The target is a STAS domain-containing protein from Actinocrinis.

Target sequence: MQPSKSQGACARPVGTEVSEDCDGASVVSRLRIWNSGGNLWHLSGQADLSTEPVLRAAMRSVSAAGGGLVLDCGELSFIDVASLRAIARTACGLGTPVTVNGANETLRRAWSLLDLHAAAPNVEFST

Starting minibinder sequence: MILKVKIIEKDGNNYKAILYDVDKDKIYTLKREIRKNSIRFELYDEDGNLVLAFDEYDDGIKIIEE

A model of the two together, with the target as the first chain:
């Protein structure tokens, strides 16, 4: 099985370089996460197994910073269950209000079906 | 909580399923994709909209094949 995958167009994406394999090889690592100031973090692209290290690194940075959190998901086109659970766990661990902006219908439905409000009651969705 | 996805019909890589504890009256399509390092599942609603995507090792989703 082939780890290793080229990633975004940037020289170095925030977090870690996605490694993995060939079947989505050309653009598997399409998740970008960055902080634009204060507690506002942005997610862009697709969050799945191939981008798990990127998400994990970002969630560790969010946790280390502490304080309230605003996640802007307006550019997030896809997110799998494992990534969504990772966000919920991080949010729950913060213990302070977390706001998710720009979540698309798929994300909102997944959050509801997985009952993630019970896991992270401090998360609110806004438009 | 654990989301239970009950398989009611298998046809190749596309299974018909219901969400046992959530919406037992709606039939979903569970698409199985073999990836390099795992099997991925995608769950689609009756209108063809993607609802969930997860891998075979997700410990919060249980696939029931009876």
């Amino acid at each position: 099985m082939q780890p290793s995958k080229s990633q975004g167009a940037c020289a170095r994406p925030v977090g870690t370089e996605v490694s993995e394999d060939c079947d989505g090889a050309s653009v598997v690592s399409r998740l970008r996460i960055w902080n634009s100031g204060g507690n506002l973090w942005h997610l862009s692209g697709q969050a799945d197994l191939s981008t798990e290290p990127v998400l994990r690194a970002a969630m560790r940075s969010v946790s280390a910073a502490g304080g309230g959190l605003v996640l802007d998901c307006g550019e997030l086109s896809f997110i799998d269950v494992a990534s969504l659970r990772a966000i919920a766990r991080t949010a729950c661990g913060l213990g302070t209000p977390v706001t998710v902006n720009g979540a698309n219908e798929t994300l909102r439905r997944a959050w509801s079906l997985l009952d993630l409000h019970a896991a992270a009651p401090n998360v609110e969705f806004s438009t | 909580m654990i989301l239970k996805v009950k398989i009611i019909e298998k046809d190749g890589n596309n299974y018909k399923a219901i969400l046992y504890d959530v919406d037992k009256d709606k039939i979903y399509t569970l698409k199985r994709e073999i990836r390099k390092n795992s099997i991925r599942f995608e769950l689609y609603d009756e209108d063809g909209n993607l609802v969930l995507a997860f891998d075979e090792y997700d410990d919060g989703i249980k696939i029931i094949e009876e």

All structures and binding outcomes here are computed predictions, not laboratory measurements.

What does E42K do to the starting binder, whose Glu42 on strand 4 has no stable contact with the target?

Result: The variant is predicted to bind more tightly and becomes the parent sequence. Lys42 only grazes target Phe78. Elsewhere, binder Met1 and Leu50 gain backbone hydrogen bonds to target Arg85 and Thr106, while salt bridges to target Arg85 and Arg109 disappear. The charge reversal may act indirectly.

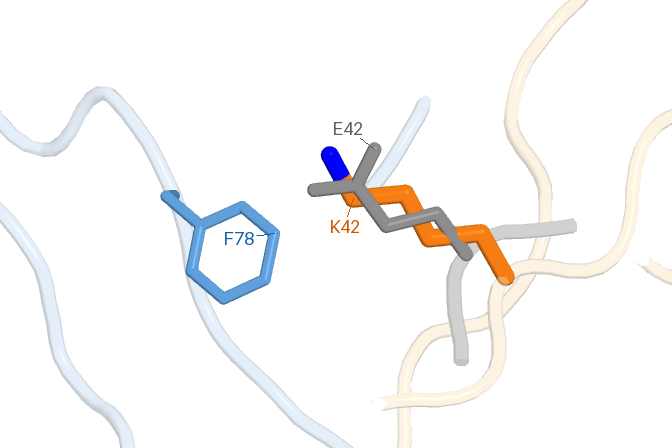
E42K beside target Phe78, with the old side chain gray, the new one orange and the target blue. Here and below, any dashes link polar atoms that lie close in one sampled model; the discussion ignores those that don't recur across predictions.

How does K36A+G60F fare? Both are loop positions: Lys36 brushes target Glu20 and Gly24, and the Gly60 backbone hydrogen-bonds to target Arg85.

Result: The pair is predicted to impair binding severely, leaving no reliable pose. A bulky ring may not fit where flexible glycine sat, though the mutations cannot be judged separately.

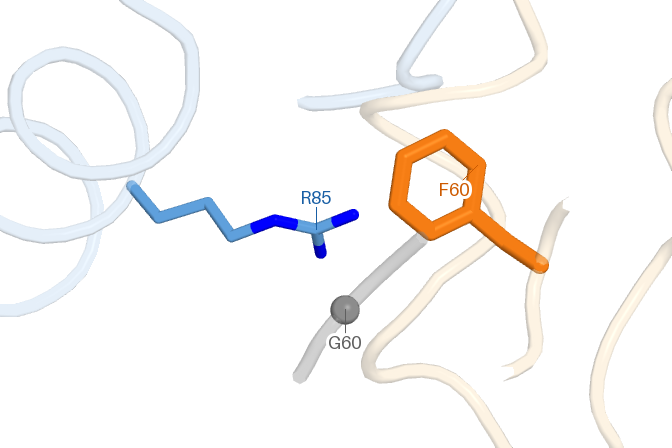
G60F laid onto the parent's pose, near target Arg85.

What follows from R40M+A53S? Arg40, on strand 4, forms a salt bridge with target Asp48, rests against target Phe78 and lies near the like-charged target Arg30. Ala53, on strand 5, touches target Phe78 and shares a backbone hydrogen bond with target Val81.

Result: This design is predicted to bind worse. The pose shifts, and Ser53 keeps alanine's contacts while Met40 holds none. Losing arginine's charge pairing is a possible cause.

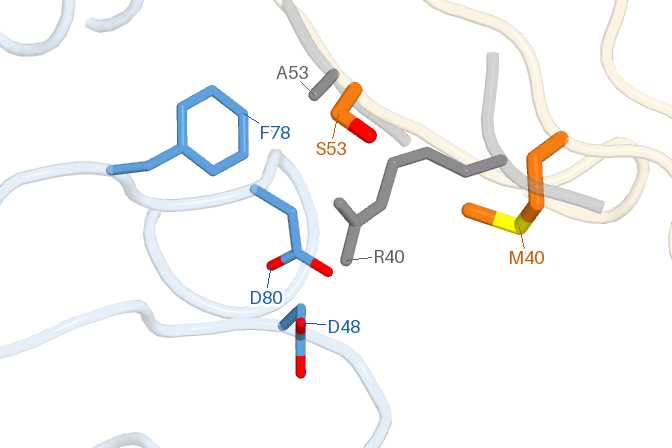
R40M+A53S with target Asp48, Phe78 and Asp80.

What about R40I alone, replacing the same partner of target Asp48 and Phe78?

Result: The variant is predicted to bind far more weakly and cannot be placed with confidence. Neither isoleucine nor methionine can form a salt bridge, which suggests that this parent sequence relies on arginine's charge or reach.

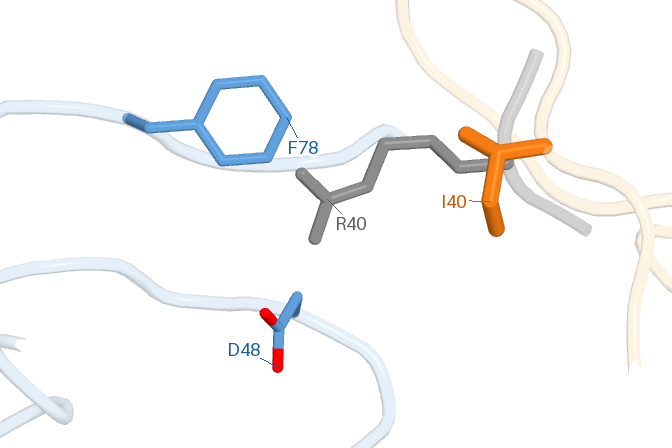
R40I with target Asp48 and Phe78.

What happens with L19F+L50Y? Leu19, on strand 2, lies against target Leu113, and loop residue Leu50 makes a backbone hydrogen bond to target Thr106.

Result: These mutations are predicted to impair binding greatly, and no dependable complex emerges. Either aromatic ring may be too large for a space that suits leucine.

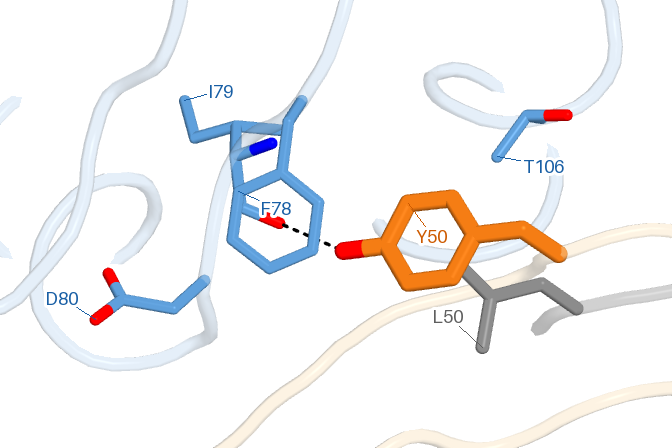
L50Y with target Phe78, Ile79, Asp80 and Thr106.

How does strand 5 respond to V51L+A53S? Val51 touches target Arg109 and Leu113, while Ala53 meets target Phe78 and the backbone of target Val81.

Result: The pair is predicted to improve binding and joins the parent sequence. In a shifted pose, Leu51 touches target Arg109 only, and Ser53 preserves alanine's contacts. Binder Met1 moves onto target Asp115, binder Asp45 pairs with target Arg109, and binder Arg40 trades target Asp48 and Phe78 for Asp80. The gain may reflect this reseating. A53S also appeared in a design predicted to bind worse, so it does not guarantee a benefit.

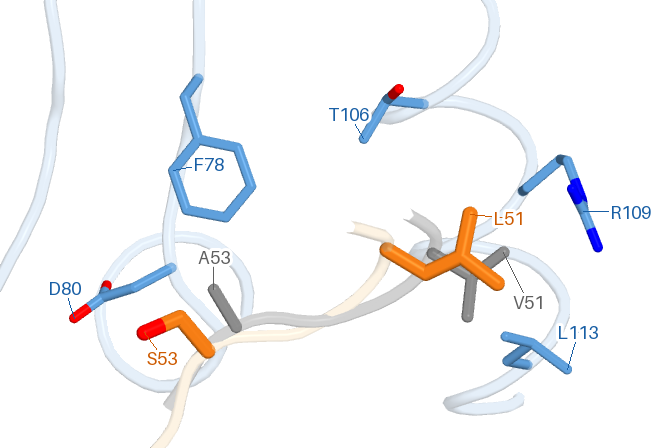
V51L+A53S with target Phe78, Asp80, Thr106, Arg109 and Leu113.

What is the effect of M1S, at the binder's N-terminus, where methionine leans on target Asp115?

Result: The design is predicted to bind much worse, with no trustworthy pose. Serine is probably too short and polar to replace methionine's packing.

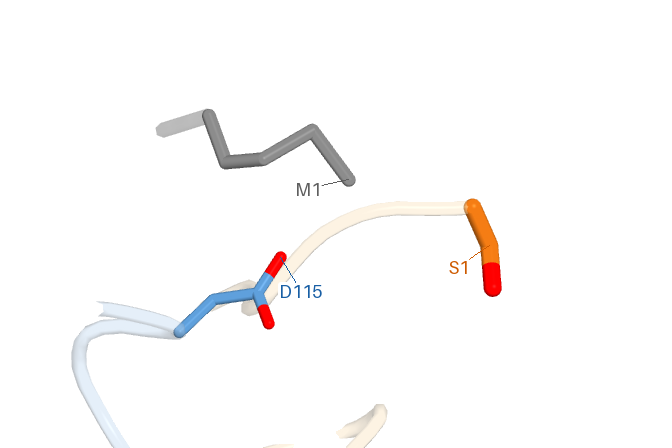
M1S laid onto the parent's pose, near target Asp115.

What does Y28Q do, given that Tyr28 on strand 3 only skims target Arg109?

Result: It is predicted to impair binding sharply, and the binder's placement becomes uncertain. So light a contact hardly explains this; the ring may support the binder's own sheet.

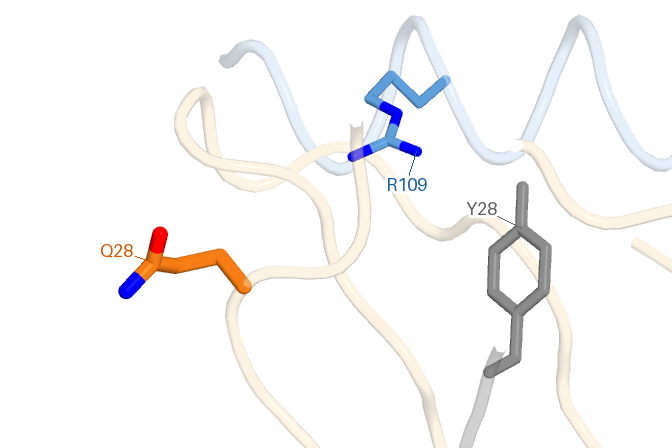
Y28Q laid onto the parent's pose, near target Arg109.

What comes of S38V+F54W? Ser38, on strand 4, has no lasting target contact, and Phe54, on strand 5, sits against target Val81.

Result: Predicted to bind better, this variant becomes the parent sequence. Trp54 stays on target Val81, and Val38 remains unengaged. Binder Tyr28 gains a hydrogen bond to target Arg109, while binder Arg40 loses its bridge to target Asp80. The larger ring may cover the target's valine more fully, and Val38 may steady its strand, but the trial does not separate them.

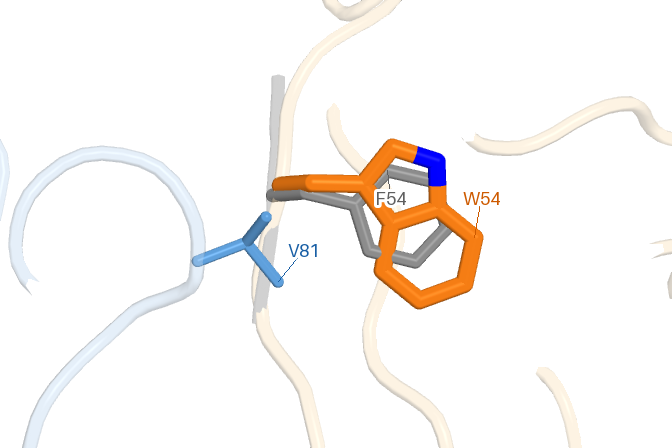
F54W with target Val81.

How does M1S+I7V play out? Met1 still contacts target Asp115, whereas Ile7 on strand 1 has no regular target partner.

Result: The variant is predicted to bind far more weakly and finds no convincing pose. Serine alone did likewise, so I7V need not be involved.

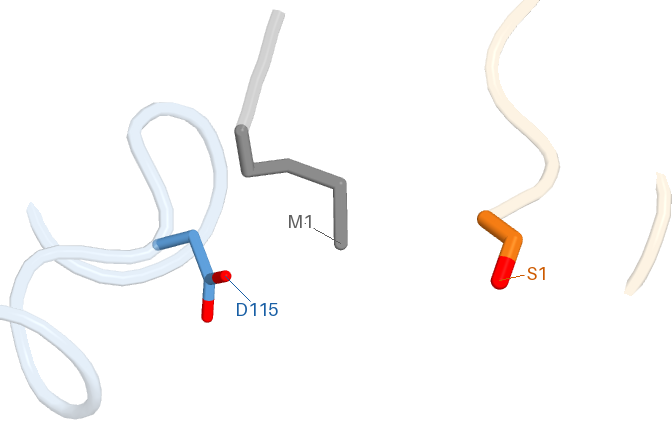
M1S overlaid on the parent's pose, with target Asp115.

What about A17V+D59E, where neither Ala17 on strand 2 nor Asp59 in a loop consistently meets the target?

Result: Predicted binding is essentially unchanged, and the parent sequence stays. Neither new residue engages the target, which probably explains the tolerance. Binder Lys26 comes near the like-charged target Arg109.

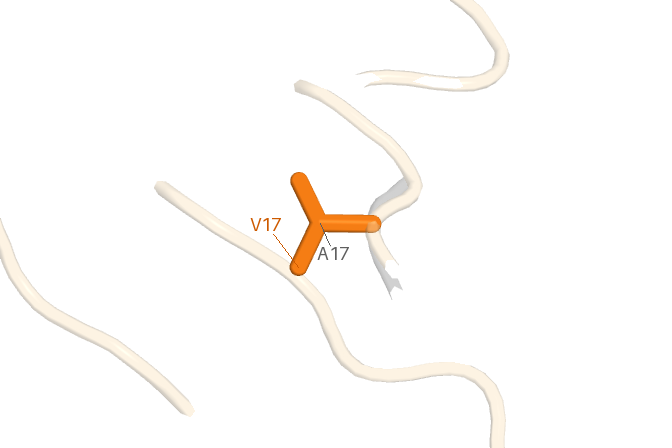
A17V, with no target residue close enough to draw.

What does K24P+N49E do at two loop positions that lack stable target contacts?

Result: The design is predicted to bind about as well and is not carried forward. Pro24 and Glu49 also go without steady partners, and binder Lys26 again approaches target Arg109. These sites appear permissive.

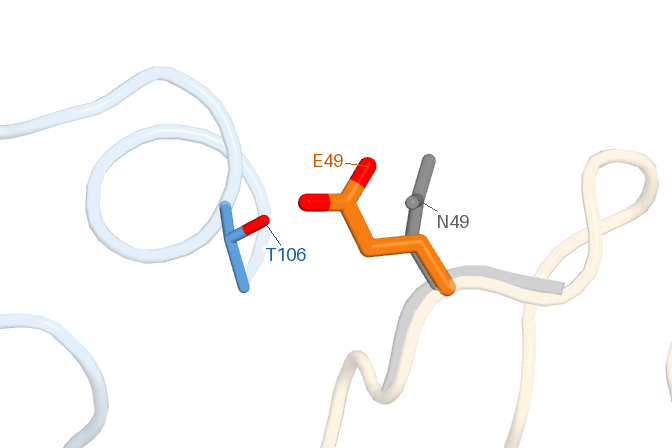
N49E with target Thr106.

What does M1S do by itself in this parent sequence, where Met1 rests on target Asp115?

Result: It is predicted to impair binding heavily, with no reliable pose. The repeated outcome suggests that methionine's long nonpolar side chain helps seat the binder.

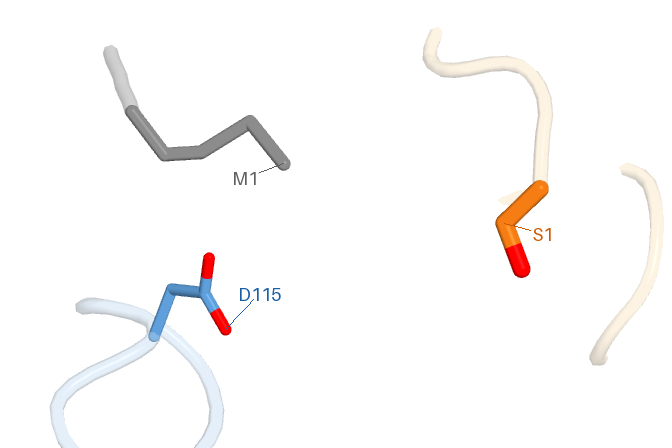
M1S superposed on the parent's pose, beside target Asp115.

How does A17V+V22H fare? Ala17 has no steady partner, and loop residue Val22 lightly touches target Arg109 and Leu113.

Result: The variant is predicted to bind far worse, and its position is unresolved. A17V was tolerated alongside D59E, so a larger, polar histidine crowding the target helix is plausible, though V22H is not tested alone.

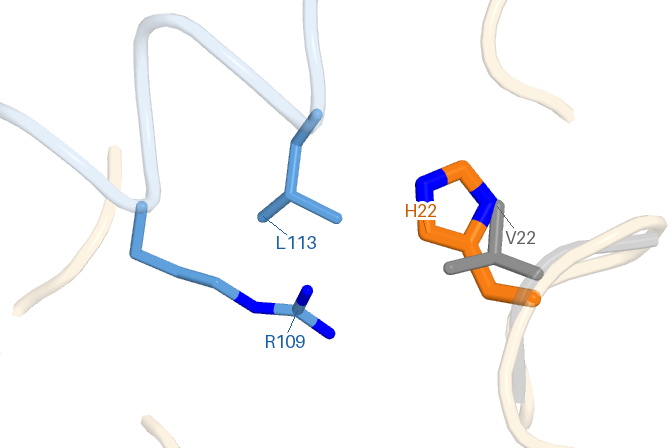
V22H laid onto the parent's pose, near target Arg109 and Leu113.

What happens in the binder's loops with D23Y+L50M? Asp23 forms a salt bridge with target Arg109, and Leu50 now lies against target Phe78.

Result: This design is predicted to bind more weakly. The pose shifts, Tyr23 settles on target Leu113, and Met50 stays with target Phe78. Target Arg109 loses both that salt bridge and its hydrogen bond with binder Tyr28, which the new packing may not repay.

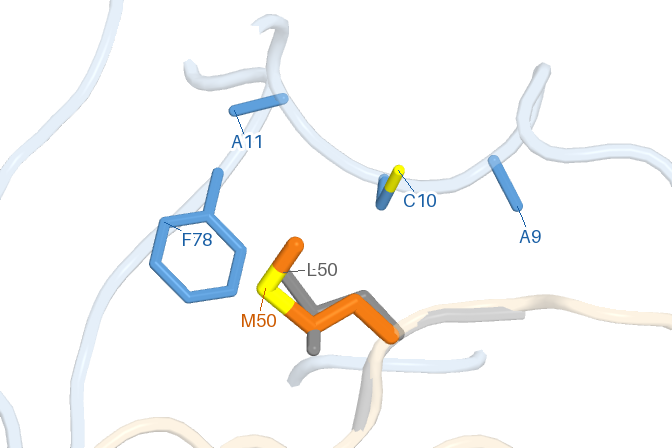
L50M with target Ala9, Cys10, Ala11 and Phe78, the old binder laid onto the new pose.

What follows from D21K+E65K, which reverses the charges of two loop residues without lasting target contacts?

Result: Predicted binding stays about level, and the parent sequence is kept. Neither lysine finds a target partner, so charge probably matters little here.

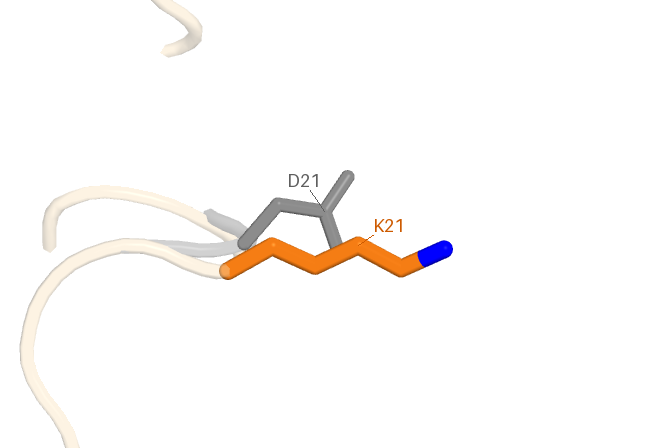
D21K, with no target residue near enough to show.

The best design carries S38V+E42K+V51L+A53S+F54W. It is predicted to bind far more tightly than the start, with a confidently modelled interface.

Final sequence: MILKVKIIEKDGNNYKAILYDVDKDKIYTLKREIRKNVIRFKLYDEDGNLLLSWDEYDDGIKIIEE

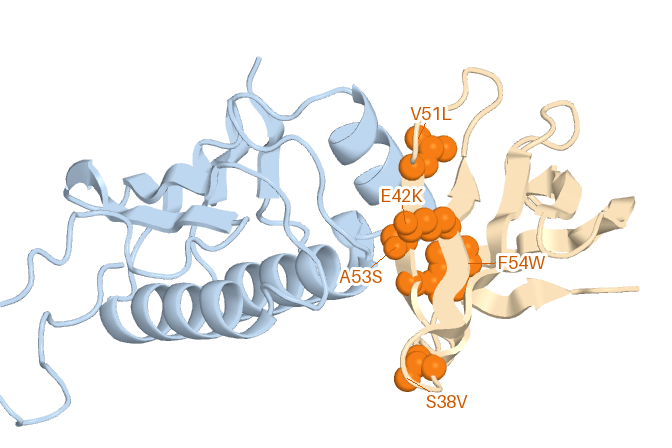
The final complex, with the target pale blue, the binder pale orange and side chains that differ from the start as orange spheres.

What does this target want from a binder?

The predictions favor a strand that hydrogen-bonds to the backbone of target Val81 through a small residue, binder Ser53, surrounded by hydrophobic side chains. Binder Leu52, Trp54 and Ile61 together cover target Val81, Ala110 and Leu114, while binder Leu50 and Leu19 meet target Phe78 and Leu113, respectively. The target's arginines suit acidic partners: binder Asp58 for Arg85, and binder Asp23 for Arg109, which binder Tyr28 and Leu51 also hold.

They also favor keeping binder Met1 against target Asp115 and tyrosine at binder position 28. They disfavor nonpolar replacements for binder Arg40, at least while it pairs with target Asp48. With less certainty, since these mutations came in pairs, they warn against bulky rings at binder positions 19, 22, 23, 50 and 60.